# Side-chain swaps in a minibinder against a Bacteroidota HIT domain-containing protein

The target was a HIT domain-containing protein from Bacteroidota, or possibly one domain of it: MNKKHCPFCSLDVQQSAFANKSGFMAVPNHSPILPGHALIIPEQHIESLYELTDEQIGRFFTFARVVTGFITQLYDADAYDWSLQEGEAAGQSVSHLHLHIIPRHTNDLKPDEDWYVKLQASKAIDDSTREIMDKLTYDRLSKRLKTDWLLYNSEDK

The starting design was a minibinder of 79 residues: MTIDFSASPEEILEQARELYRTSDIEQVRQQFATAFVEGLAPADTVVGVMERFVREMPFASPEDEDDARSTLKMLKRKR

The site lay mainly along the target's last helix and the tail after it. The helix offered basic R140, K143 and R144, then T147 and acidic D148, then a hydrophobic stretch of L150, L151 and Y152. The tail ran through S154 and D156 to K157, and target Q73 and D76 lay nearby. The binder faced this surface with helices 2 and 4, along with A43 from helix 3. All structures and binding effects described here were computed, and none was measured.

1. V37W, in binder helix 2, was expected to hurt binding badly. The valine had rested against target L150 and S154, with its backbone hydrogen-bonded to target K157. With tryptophan, the binder could not be placed reliably on the target, so there were no new contacts to interpret. The large indole ring may simply have lacked room. The starting design was retained.

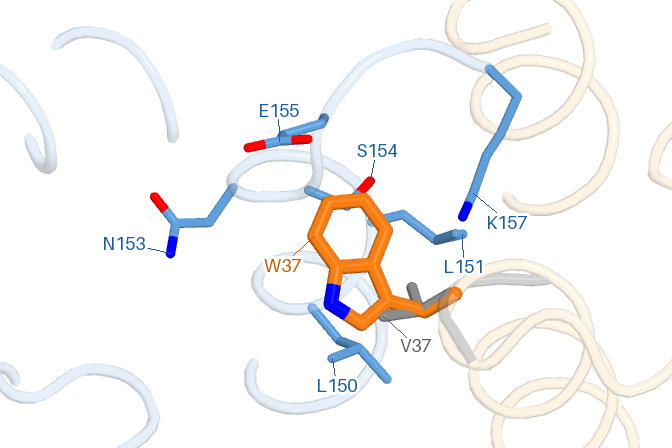
V37W laid onto the earlier pose near target L150, L151, S154 and K157, with the old side chain gray, the new one orange and target residues blue. Each close-up shows one of several predicted models, with close polar atoms joined by dashes; some don't hold up in repeat predictions, and the text doesn't count them.

2. A33V+E63L, in helices 2 and 4, was expected to help. Binder A33 had touched only target L151, whereas valine also reached T147 and L150, and binder V37 shifted from target L150 to L151. Binder E63 had lacked a steady partner, and leucine only grazed target R140. Valine's extra methyl groups plausibly filled out the hydrophobic patch, though this mutant could not separate the swaps. Both were carried forward.

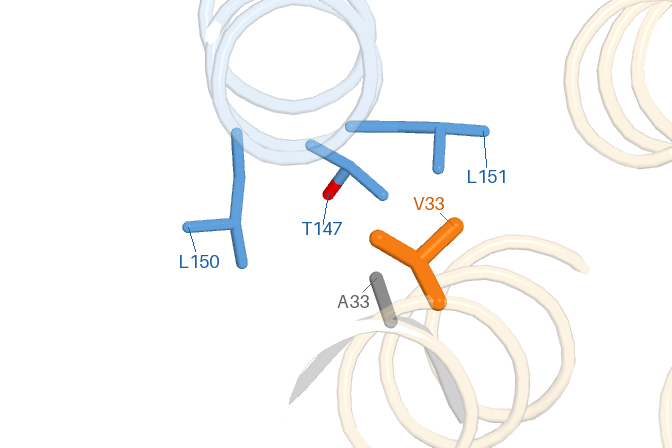
A33V beside target T147, L150 and L151.

3. For V33L+K78R, the expectation was that binding would be severely hurt. Binder V33 had fitted against target T147, L150 and L151. Binder K78, at the end of helix 4, had hydrogen-bonded to the backbone of target Y152, S154 and K157 and formed a salt bridge with D156. Both replacements were larger, but the mutant gave no trustworthy bound arrangement, and neither swap could be blamed individually. The pair was dropped.

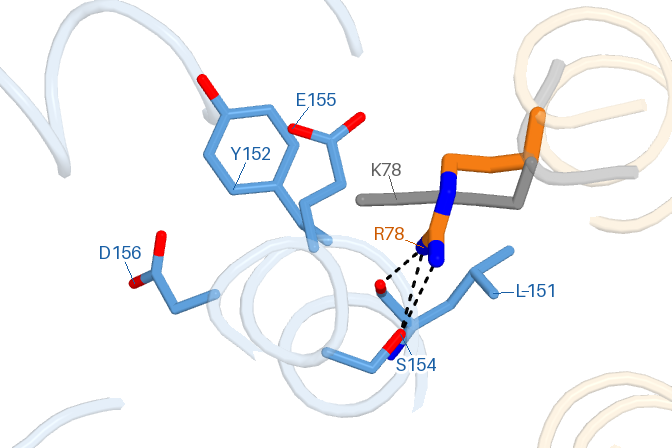
K78R among target L151, Y152, S154 and D156.

4. M74Y+K78Y put two tyrosines into helix 4 and was expected to hurt greatly. Binder M74 had lain against target D148, L151 and Y152, while its replacement contacted target L74 instead. Binder Y78 hydrogen-bonded to target Q73 and touched L151 and E155, but lacked lysine's salt bridge and hydrogen bonds to the tail. Binder F36 and V37 also lost their bonds to target K157. The new contacts apparently made poor substitutes, and neither swap was kept.

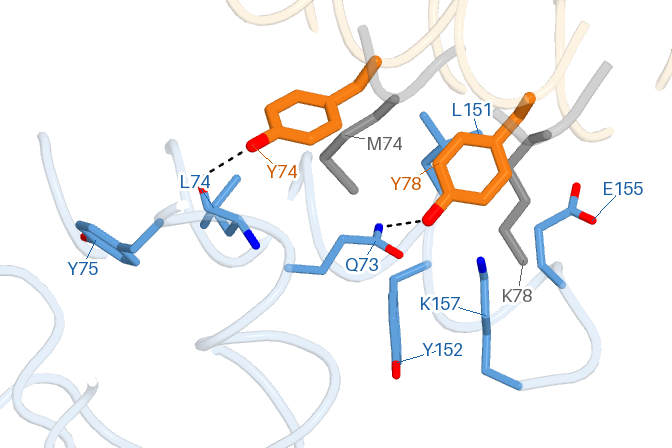
M74Y+K78Y with target Q73, L74, L151, Y152 and E155.

5. A43G, in helix 3, was expected to hurt. Alanine had leaned on target K157, while glycine made no lasting contact, and binder M74 lost touch with target D148. Removing the methyl group may have cost both a small packing surface and some helix stability, since glycine makes a backbone more flexible. Alanine stayed.

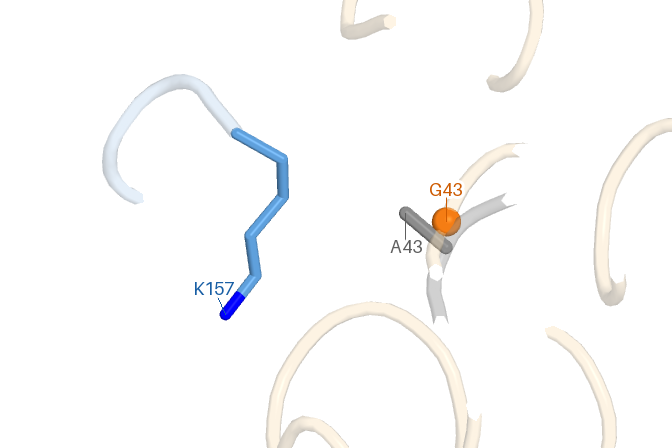
A43G next to target K157.

6. V37D was expected to hurt by a wide margin. In the best design so far, this helix 2 valine sat against target L151 and S154. The aspartate mutant had no dependable position on the target. A likely reason was the cost of stripping water from a charged group beside a leucine. The swap was discarded.

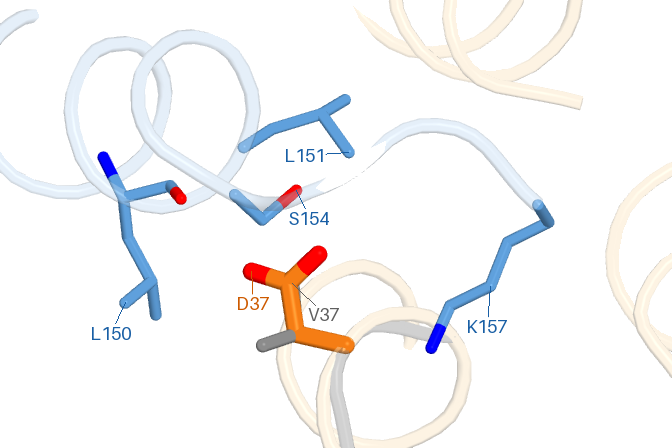
V37D laid onto the earlier pose, near target L150, L151, S154 and K157.

7. E26Q removed a charge from helix 2, a change expected to hurt binding. Glutamate had lain against target K143 and hydrogen-bonded to T147. Glutamine lost that bond and only brushed target R140, K143 and R144. Because the two side chains are nearly the same size, the result suggested that negative charge mattered beside this basic patch. Glutamate was retained.

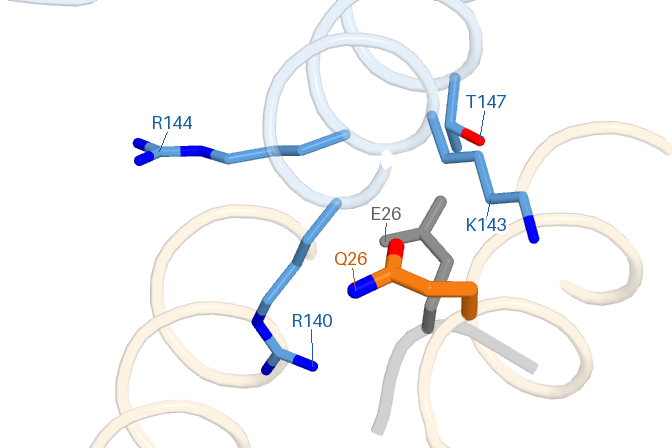
E26Q facing target R140, K143, R144 and T147.

8. R79S, at the binder's C-terminus, was expected to make little difference. Arginine had only skimmed target K157, and serine did the same. Tolerance of such a change in size and charge suggested that this side chain contributed little to the interface. The swap was not adopted.

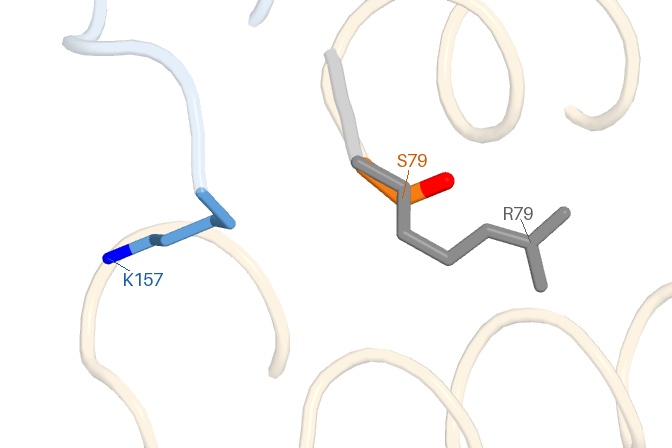
R79S near target K157.

9. With V37Y in helix 2, binding was expected to be badly hurt. Tyrosine touched target L150 and S154 but gave up valine's contact with L151 and its backbone bond to K157. Binder F36 also lost its bond to target K157, and binder A43 its packing there. Gains between binder L63 and target R140, and binder D67 and target R144, did not compensate. The ring probably crowded the tail, and valine stayed.

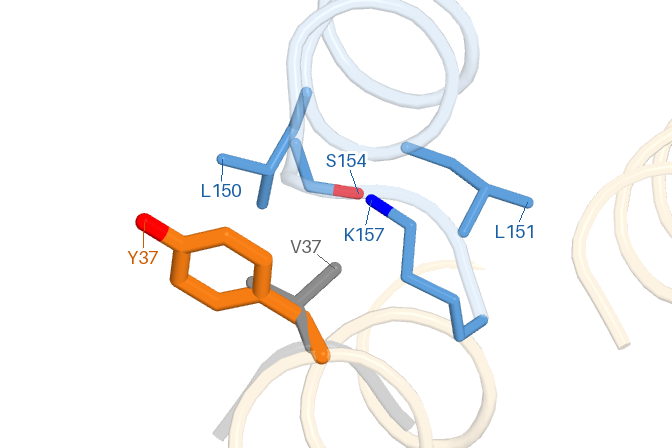
V37Y beside target L150, L151, S154 and K157.

10. A43E+K78R, in helices 3 and 4, was expected to hurt. Although glutamate can pair with lysine, binder E43 made no steady contact with alanine's former partner, target K157. Binder R78 hydrogen-bonded to target S154 and the L151 backbone but lacked the salt bridge to D156. Binder F36 and V37 lost their hold on target K157 too. Either swap could have unsettled the tail, and both were dropped.

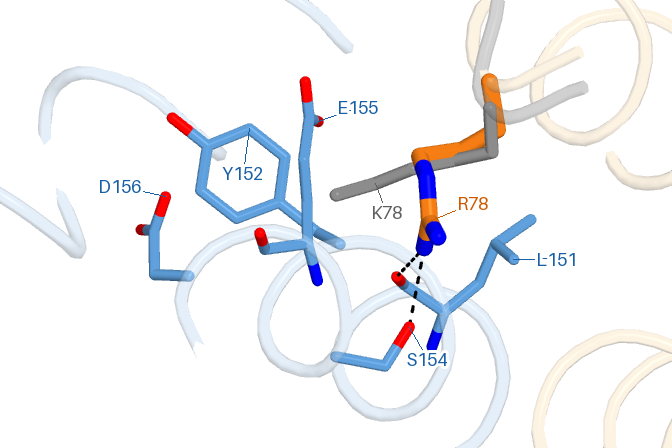
K78R with target L151, S154, E155 and D156.

11. Q30A, in helix 2, was expected to leave binding about the same. Glutamine and alanine each made only glancing contact with target T147, so the amide seemed dispensable. Binder R29 no longer sat close to the like charge of target R144, but this brought no evident benefit. The best design so far kept Q30.

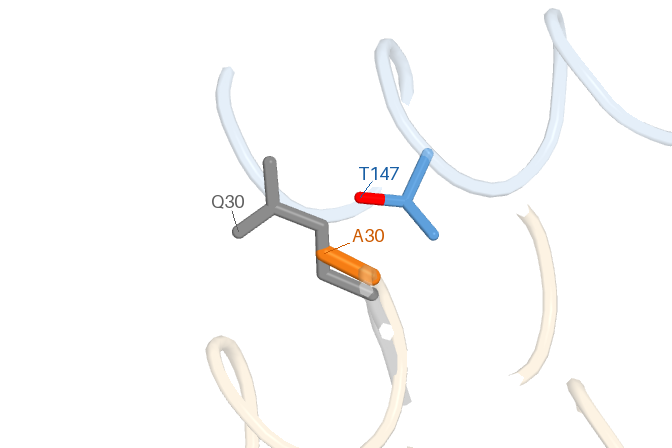
Q30A next to target T147.

12. T71L, in helix 4, was expected to help, and the mutant became the best design so far. Threonine had lightly touched target D148 and L151, and leucine only grazed L151. Elsewhere, binder R29 gained a hydrogen bond to the backbone of target R144, while binder K78 stopped packing against target Y152. These contacts did not clearly explain the gain. Leucine's greater preference for helices may have steadied the binder itself.

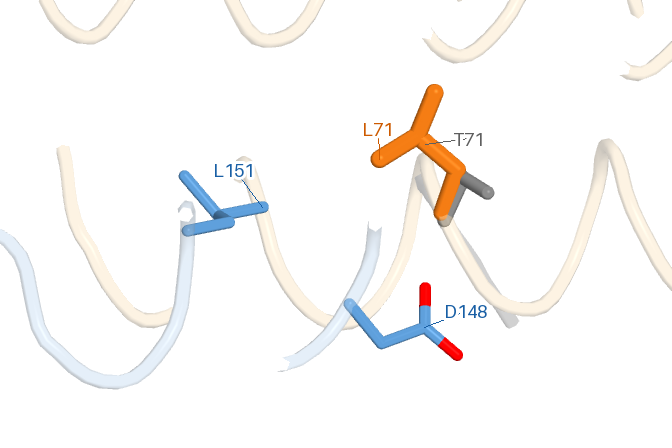
T71L near target D148 and L151.

13. F36Q, in helix 2, was expected to hurt severely. Phenylalanine had spanned target L151 and K157, with a backbone hydrogen bond to the latter. Glutamine kept only the L151 contact, and binder V37 and A43 also lost their links to target K157. The broad aromatic face probably supported the tail in a way that a flexible, polar side chain could not. The swap was set aside.

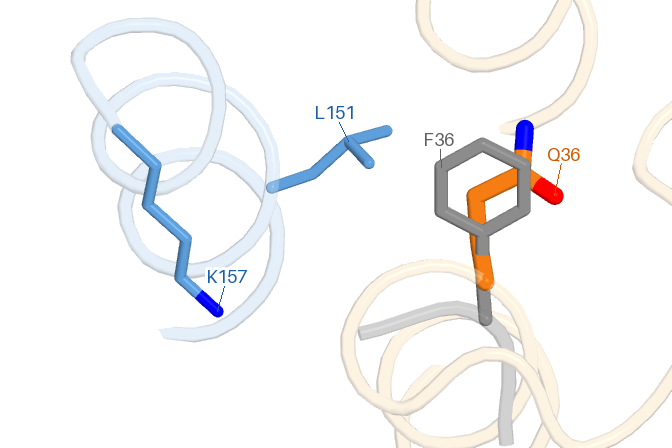
F36Q with target L151 and K157.

14. Together, the helix 4 swaps K73H+K78R were expected to hurt. Binder K73 had formed a salt bridge with target D76, which the shorter, mostly neutral histidine did not maintain. Binder R78 again touched target E155 in place of D156, and binder F36 lost its bond to target K157. With salt bridges lost at both positions, the cost could not be assigned to either alone. Both lysines stayed.

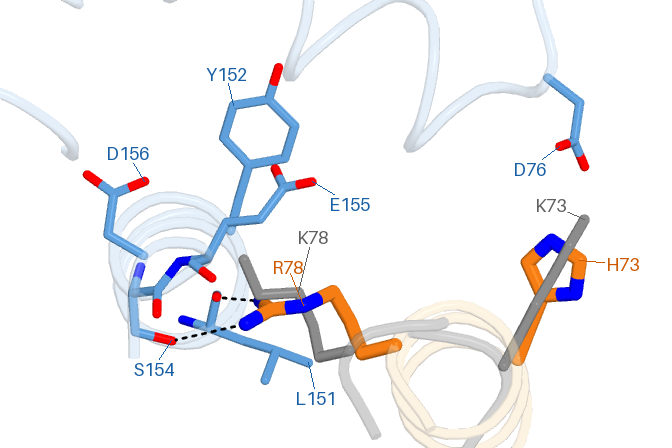
K73H+K78R with target D76, L151, S154, E155 and D156.

15. V33L on its own was expected to hurt greatly. Leucine kept valine's contacts with target T147 and L151 but missed L150. One turn along helix 2, binder V37 came away from target L151 and S154. New contacts from helix 4, including a hydrogen bond from binder S70 to target D148, did not make up for this. The longer side chain seemed to disturb the seating of helix 2, which may also have happened in mutant 3. Valine was retained.

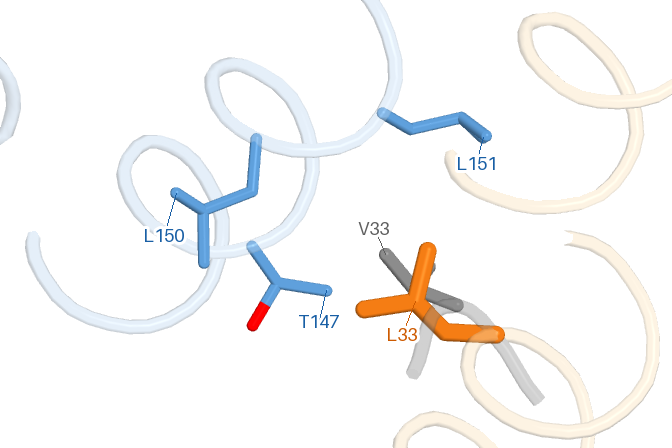
V33L against target T147, L150 and L151.

16. D67E lengthened an acidic side chain in helix 4 and was expected to help. Aspartate had formed salt bridges with target R140 and R144. Glutamate kept the bridge to R140 and lay against R144, while binder L63 settled onto target R140. The extra methylene may have allowed closer packing around the arginines while preserving a favorable charge. This swap was carried forward.

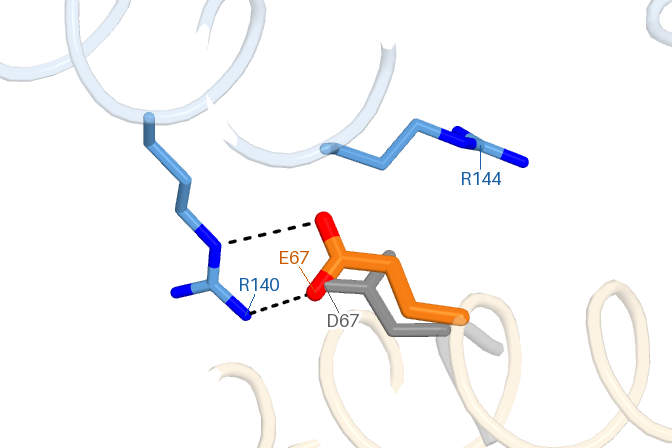
D67E facing target R140 and R144.

17. S23G, in helix 1, was expected neither to help nor to hurt. Serine had no consistent contact with the target, and glycine had none either, which fitted a position away from the interface. The best design so far was unchanged.

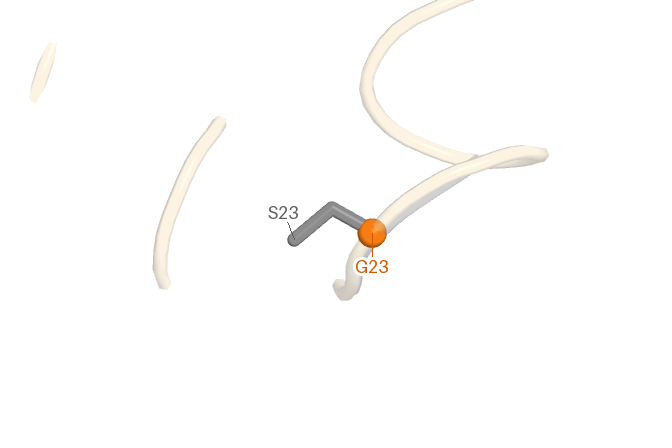
S23G, with no target residue close enough to be drawn.

18. V33I, in helix 2, was expected to hurt binding. Like leucine, isoleucine touched target T147 and L151 but lost L150. Packing also disappeared between binder R29 and target T147, and between binder K78 and target D156. Isoleucine shares valine's branching near the backbone, which perhaps made it less disruptive than leucine, but even one added carbon appeared to be too much. The swap was dropped.

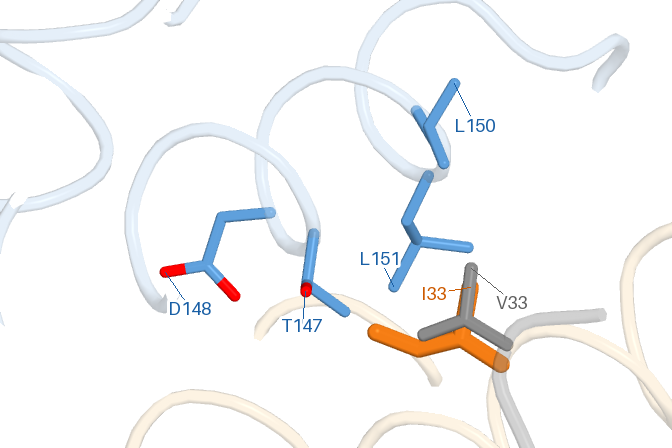
V33I beside target T147, D148, L150 and L151.

19. L63E restored the original residue in helix 4, with essentially no expected effect on binding. Glutamate rested against target R140 just as leucine had. This pointed to A33V as the useful part of mutant 2, although the design had since changed nearby. Leucine was left in place.

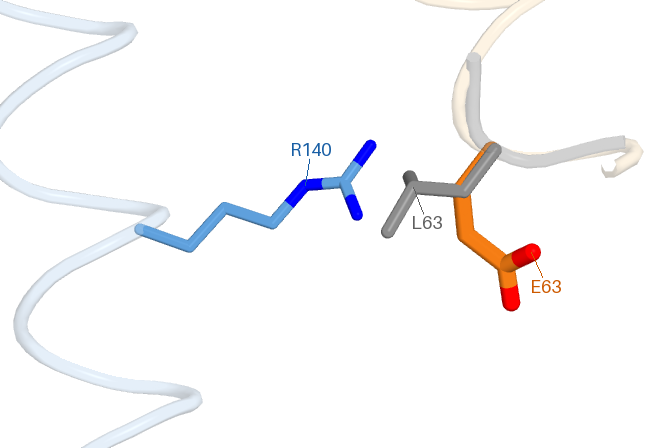
L63E next to target R140.

The best design overall was mutant 16, carrying A33V+E63L+D67E+T71L. It was predicted to bind far better than the start, with a confidently modelled interface.

Its sequence was: MTIDFSASPEEILEQARELYRTSDIEQVRQQFVTAFVEGLAPADTVVGVMERFVREMPFASPLDEDEARSLLKMLKRKR

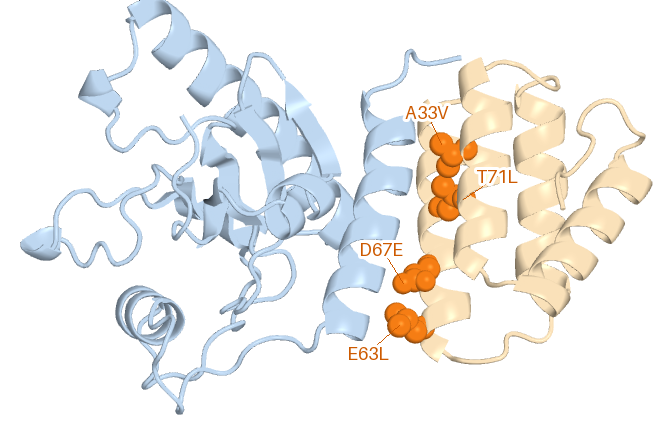
The final complex, with the target pale blue, the binder pale orange and the side chains that differ from the start as orange spheres.

The predictions favored a closely fitted hydrophobic center over target T147, L150 and L151. At binder position 33 this meant valine: alanine reached less of the patch, while leucine and isoleucine seemed too large. Binder position 37 also favored valine, with aromatic rings or aspartate strongly disfavored, and position 36 favored phenylalanine over glutamine. In helix 4, binder M74 and L75 also covered target L151, and leucine was preferred to threonine at position 71 for reasons the contacts left unclear.

Around that center, the predictions favored holding the target's tail through binder F36, V37, A43 and K78. Every mutant that replaced K78 fared worse, though it was never changed alone. Acidic side chains suited the target's basic patch, with glutamate preferred at binder positions 26 and 67, while positions 23, 30, 63 and 79 tolerated the swaps tried. The main things to avoid were extra bulk at binder positions 33 and 37, polar replacements in the hydrophobic center, and changes that loosened the modelled hold on target D156 and K157.